Engineer: The target is a diguanylate cyclase from Alphaproteobacteria, possibly a single domain: MPAYGQAAIARTIGMKPKLGARIEEELVSGWNRAATQHVSLSLLVIEIDRFREYFTAYGKPATDATTGRVMQAIADALPRDGDLCLRMGRATFVIVLPDLPALMARATAKNITTAIRKAGLPHKDSHAGSITLSMGLAVGNPRGAYDKKFFEAAAEALKKAQRKGINRVESVDLRPAQEKKRKAA

The starting design is a 70-residue minibinder: SLKGVTKEQRADVKGFMERFIRKQWAKGIYDDEEIIRRLLRIYSKIPDGHPDLKELQIEVLREALAEMNQ

Backbone model:
């Protein structure tokens, strides 16, 4: 029976994988809507902390059940009825938030953190004793065709959150650089 | 500020409220109090998760309504 290798799980989480067709479709759709309406776009990329250790400690059935509960808790914390929690791999989630101010997108990340804490999902190999999440948030003003650097910015913010000790949100706002370039100086 | 809300952050929220109001007007919703109720219902989790932002949202929405109704 093939087992889920720790290295394979870590590479999937730590790599810049090719997005699944559905996630790419939602990113492009959200980008195009925001570009057409001349509004900002927020992107959250979320990862379960110490997922390799969880799988090792609890096994596949418990991991599948817990990741399902994590996905549901994230979905329930989203601000609008039409907002979706999209799954990328086993431990990573993507949320595309067109036309939501940066402060409200940050509040959404905080609501997700609170929801996971209140869910209290045990993780004996976590310092917190329970499941925690790391998140990267990118905010941009889309123009033209979808720019893959937008997802890359959110993913890099997530890696920064993980490097700083996990269980936190890092963000990048790409809009000031774009607005600065438009000014005649 | 609303305790640490920058001028740029407030402007961002103001732009959002103006767009939200225009969407309600396009749907035939013109009553200011109904527009406020709709905002709070649709985004109910944002105010609850960040109490400091609830006052900002209501304040900026009312400001935008007052200006756009002129």
């Amino acid at each position: 029976m093939p087992a889920y290798g720790q290295a394979a799980i870590a590479r999937t989480i730590g790599m810049k994988p090719k997005l699944g067709a559905r996630i790419e479709e939602e990113l492009v759709s959200g980008w195009n809507r925001a570009a057409t309406q001349h509004v900002s776009l927020s992107l959250l990329v979320i990862e379960i902390d110490r997922f390799r250790e969880y799988f090792t400690a609890y096994g596949k059935p418990a991991t599948d059940a817990t990741t399902g509960r994590v996905m549901q808790a994230i979905a329930d914390a989203l601000p609008r009825d039409g907002d979706l929690c999209l799954r990328m791999g086993r431990a990573t989630f993507v949320i595309v938030l067109p036309d939501l101010p940066a402060l409200m997108a940050r509040a959404t990340a905080k609501n997700i953190t609170t929801a996971i804490r209140k869910a209290g999902l045990p993780h004996k190999d976590s310092h917190a004793g329970s499941i925690t999440l790391s998140m990267g948030l990118a905010v941009g003003n889309p123009r033209g065709a979808y720019d893959k650097k937008f997802f890359e910015a959110a993913a890099e913010a997530l890696k920064k959150a993980q490097r700083k000790g996990i269980n936190r949100v890092e963000s990048v706002d790409l809009r000031p650089a774009q607005e600065k370039k438009r000014k005649a100086a | 500020s609303l305790k640490g809300v920058t001028k740029e952050q407030r402007a961002d929220v103001k732009g959002f409220m103006e767009r939200f109001i225009r969407k309600q007007w396009a749907k035939g919703i013109y009553d200011d109090e109904e527009i406020i109720r709709r905002l709070l219902r649709i985004y109910s989790k944002i105010p609850d998760g960040h109490p400091d932002l609830k006052e900002l949202q209501i304040e900026v929405l009312r400001e935008a309504l007052a200006e756009m109704n002129q």

Where does it sit?

Analyst: On a nonpolar patch formed by target P101, L103 and M104, with binder F16 against P101 and M104. Nearby, binder D12 forms a salt bridge with target R175, while binder R19 and K23 pair with target D99. All structures, and all verdicts on binding, are computed rather than measured.

Engineer: Does binding survive the binder replacements D to S at position 12 and R to Q at position 19 intact?

Analyst: No, it is predicted to weaken. Both remove charges that pair with the target, at R175 and D99. That may explain the loss, but the variant has no reliable pose to inspect.

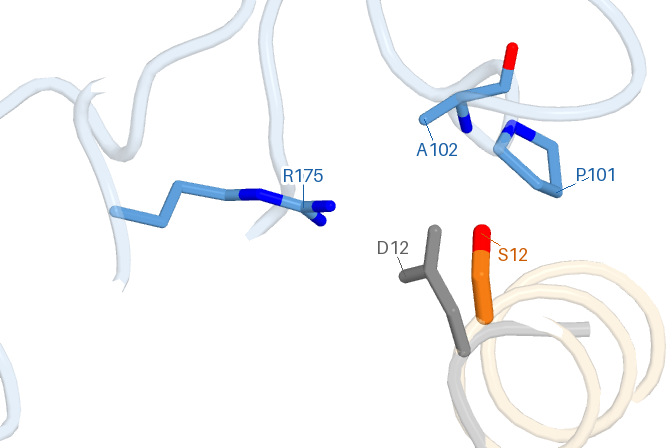
D to S at position 12, overlaid on the earlier pose, with the old side chain gray, the new one orange, and target P101, A102 and R175 blue. Each close-up shows one of several predicted models, with close polar atoms joined by dashes; only those that persist from model to model count as bonds in the text.

Engineer: Is binding gained or reduced with V to K at position 13 and R to K at position 19?

Analyst: Reduced, in the prediction, and the binder's placement becomes uncertain. Position 19 stays positive, while position 13 acquires a charge where valine rests on target P101. Burying that charge could be costly, though either replacement may be responsible.

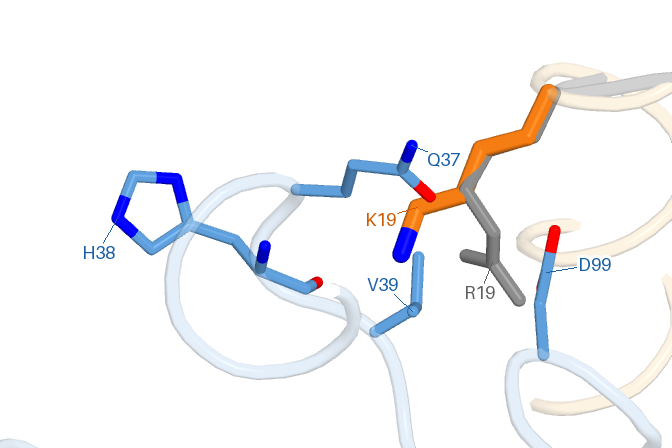
R to K at position 19, overlaid on the earlier pose near target V39 and D99.

Engineer: True or false: with Q to I at position 9 and D to F at position 12, the binder no longer binds as well as the current lead.

Analyst: True, predicted binding is far weaker, with no dependable pose. In the lead, binder Q9 lies against target L103. Phenylalanine at 12 cannot supply the salt bridge to target R175, which plausibly contributes.

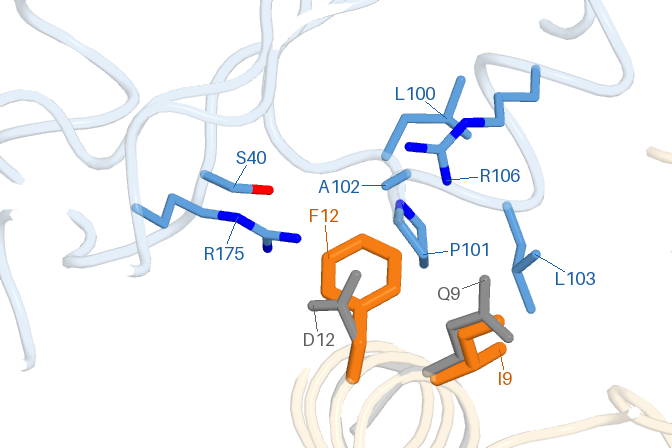
Q to I at position 9 and D to F at position 12, overlaid on the earlier pose near target L103 and R175.

Engineer: Would R to M at position 19 and K to L at position 45 strengthen the grip?

Analyst: No, the modelled grip weakens greatly. Methionine cannot form arginine's salt bridge to target D99. Binder K45 has a backbone hydrogen bond to target N111, whose fate is unknown without a trustworthy pose.

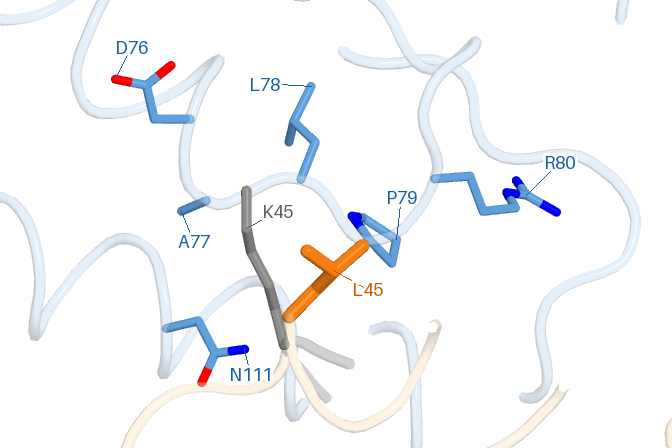
K to L at position 45, overlaid on the earlier pose near target D76 and N111.

Engineer: Does binding survive F to L at position 16 and Y to M at position 43 intact?

Analyst: No, it is predicted to weaken sharply. Both original rings lie against target M104, and F16 also covers target D99 and P101. Smaller side chains may leave that surface poorly filled, though the new contacts are unresolved.

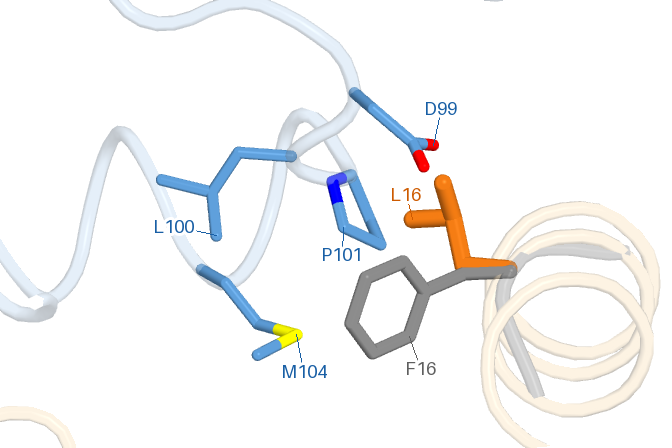
F to L at position 16, overlaid on the earlier pose near target P101 and M104.

Engineer: Is binding gained or reduced with Q to Y at position 9 and F to K at position 16?

Analyst: Greatly reduced, by prediction, with no settled pose. Lysine probably suits target P101 and M104 less than a nonpolar ring does, but tyrosine near target L103 could also hurt. The starting design remains the current lead.

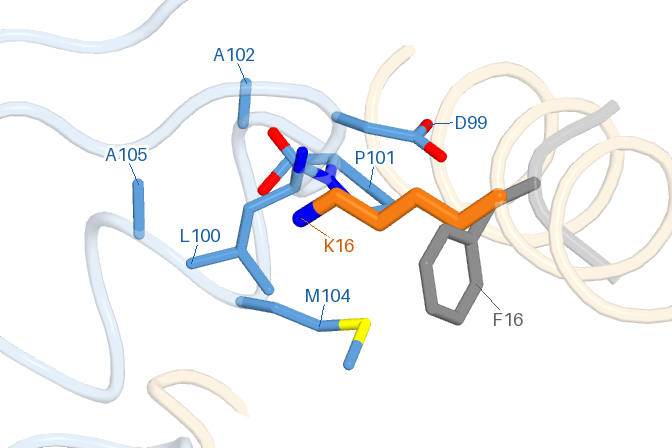
F to K at position 16, overlaid on the earlier pose near target D99, P101 and M104.

Engineer: True or false: with D to E at position 12 and S to K at position 44, binding falls below the current lead's.

Analyst: False; predicted binding improves, and both replacements carry forward. Binder E12 keeps the contacts with target P101 and R175, and adds hydrogen bonds to target S40 and the A102 backbone. Its longer reach may help, although K44, with no steady target contact, could contribute too.

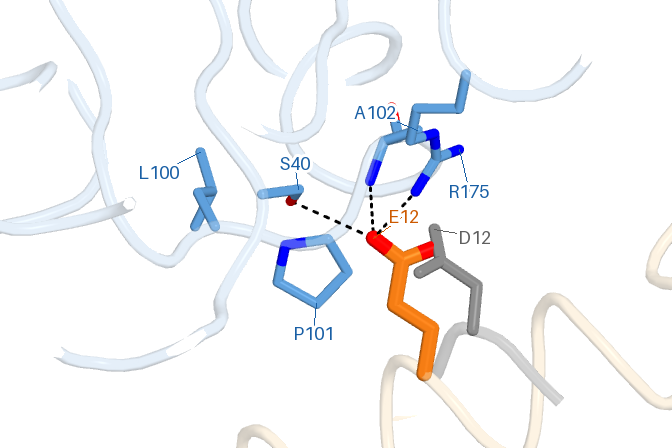
D to E at position 12, with target S40, P101, A102 and R175.

Engineer: Would G to E at position 15 and L to F at position 39 strengthen the grip?

Analyst: Yes, the computed gain is large, making this the current lead. Binder E15 has no steady target contact, and F39 only grazes target M104. Elsewhere, binder Y43 and I46 gain packing on target R80 and P79, while binder R19 and Q57 lose some. The benefit may be indirect, perhaps through a steadier helix without glycine.

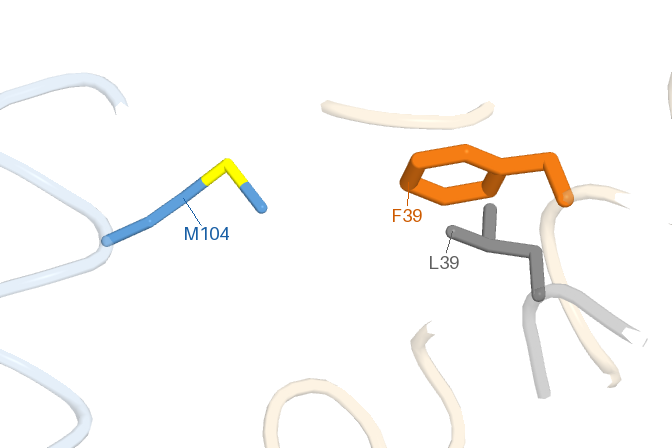
L to F at position 39, with target M104.

Engineer: Does binding survive W to R at position 25 intact?

Analyst: Yes, and it is predicted to improve greatly, so R25 is kept. Neither residue steadily touches the target. Binder Q9, R19 and Y43 gain packing while H50 loses contacts, shifts that don't clearly explain so large a gain.

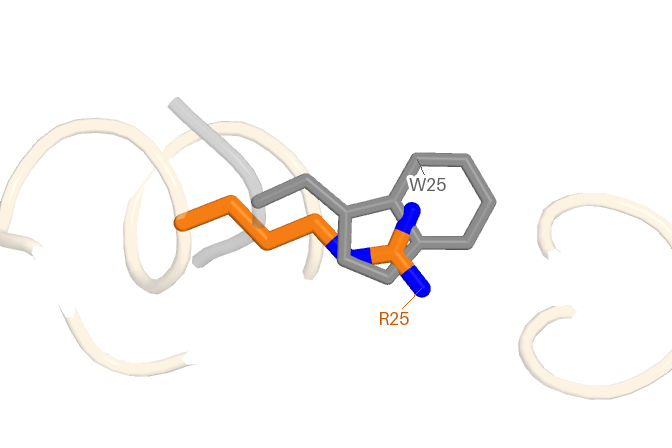
W to R at position 25, with no target residue close enough to draw.

Engineer: Is binding gained or reduced with I to L at position 46?

Analyst: Reduced, in the prediction, so isoleucine stays. Leucine keeps target P79 and M104 and adds A107 and T108, but its neighbours' contacts change: binder Y43 leaves target P79, and binder G49 loses its backbone hydrogen bond to target N111. Side-chain shape seems to matter more than extra contacts.

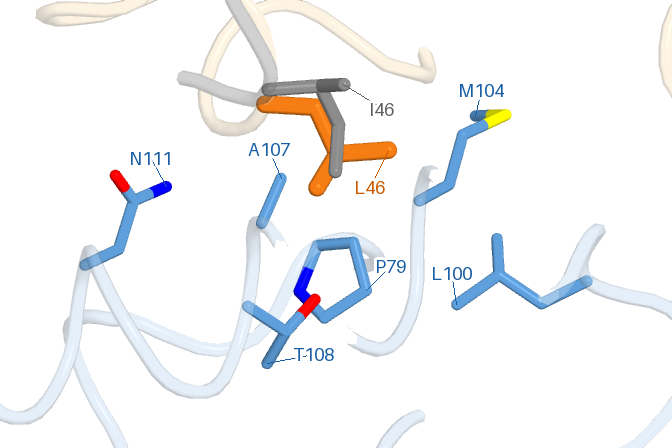
I to L at position 46, with target P79, M104, A107 and T108.

Engineer: True or false: with T to S at position 6, the binder no longer binds as well as the current lead.

Analyst: False; it is expected to bind about as well. Neither side chain at this loop position makes lasting target contact. The lead keeps T6.

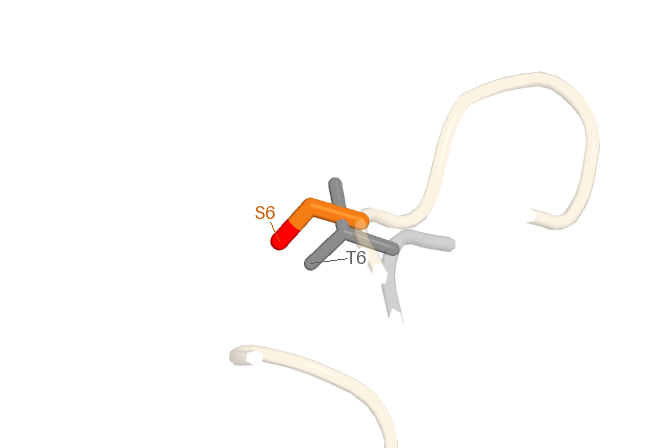
T to S at position 6, with no target residue close enough to draw.

Engineer: Would K to N at position 45, P to V at position 47 and Q to L at position 57 strengthen the grip?

Analyst: Yes, modelled binding strengthens, and all three carry forward. Binder N45 keeps hydrogen bonds to target D76 and N111 and adds one to the target's L78 backbone. Binder L57 rests on target M104 as glutamine does, perhaps a better nonpolar match, while V47 makes no steady contact. This round cannot separate their effects.

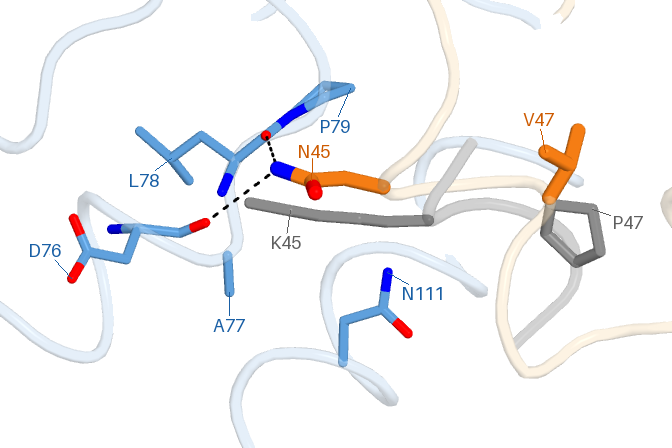
K to N at position 45 and P to V at position 47, with target D76, L78 and N111.

Engineer: Does binding survive E to D at position 12 and L to A at position 53 intact?

Analyst: No, predicted binding weakens, and neither is kept. Aspartate makes the same contacts as glutamate here, including the bond to target A102, while alanine loses leucine's light touch on target L103 and A107. Either the shorter acid or the lost bulk could be responsible.

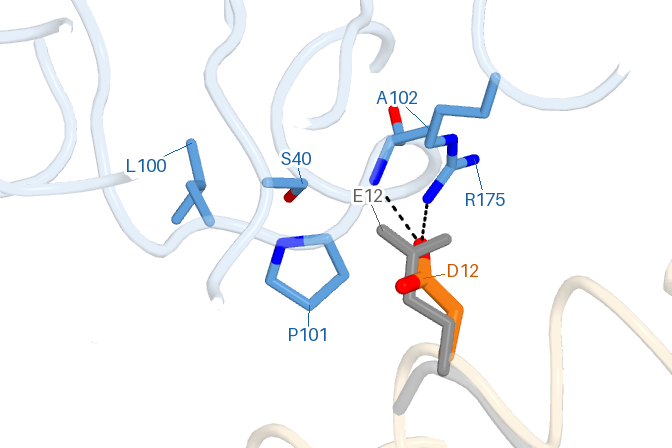
E to D at position 12, with target P101, A102 and R175.

Engineer: Is binding gained or reduced with Y to M at position 43 and I to M at position 46?

Analyst: Reduced, by prediction, so the lead stands. Position 43 trades target M104 for P79, and position 46 loses target A107 and T108, though it gains a backbone hydrogen bond to N111. Flexible methionines may fit this surface less snugly.

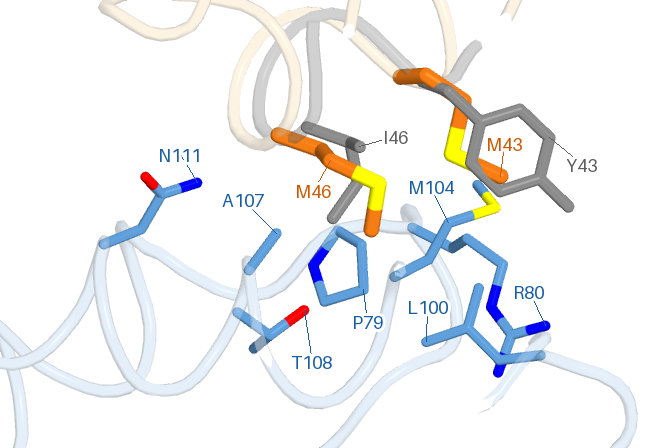
Y to M at position 43 and I to M at position 46, with target P79, R80, M104 and T108.

Engineer: True or false: with K to R at position 23, R to W at position 25 and N to K at position 45, binding falls below the current lead's.

Analyst: False; computed binding is about equal, and the lead is unchanged. Binder R23 preserves the salt bridge to target D99, K45 gives up the bond to target L78, and W25 has no steady contact. The earlier advantage of R25 is not evident in this combination.

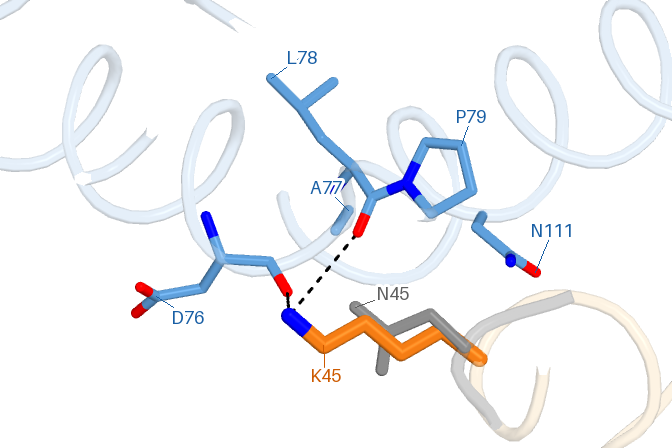
N to K at position 45, with target D76, L78 and N111.

Engineer: Which design is best overall?

Analyst: The one from round twelve, predicted to bind far better than the start, with a confidently modelled interface. It carries E12, E15, R25, F39, K44, N45, V47 and L57: SLKGVTKEQRAEVKEFMERFIRKQRAKGIYDDEEIIRRFLRIYKNIVDGHPDLKELLIEVLREALAEMNQ

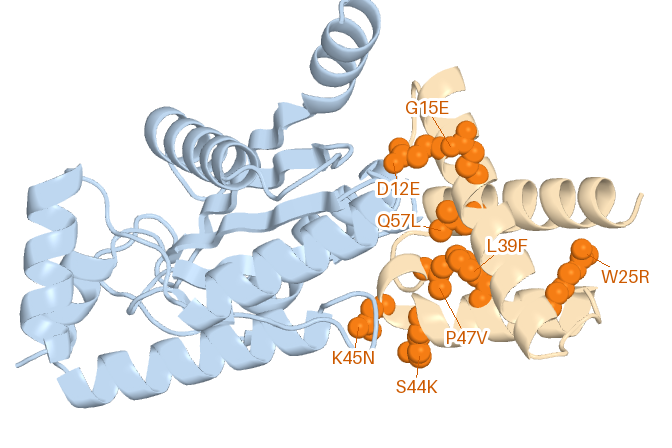
The final complex, with the target pale blue, the binder pale orange and side chains that differ from the start as orange spheres.

Engineer: What does this target want from a binder?

Analyst: The predictions favor a nonpolar centre with matched charges around it. Binder V13 and aromatic F16 cover target P101, while binder F16, Y43, I46 and L57 surround target M104. An acid at binder position 12, preferably glutamate, meets target R175, and binder R19 and a positive residue at 23 meet target D99. Asparagine or lysine at 45 bonds to the target's D76 backbone. Positions with little or no contact, such as 15, 25 and 39, also deserve attention.

The predictions disfavor leucine at 46. On the less certain evidence of paired replacements, they also disfavor neutralizing 12 or 19, putting charge at 13 or 16, removing the rings at 16 and 43, and trimming L53.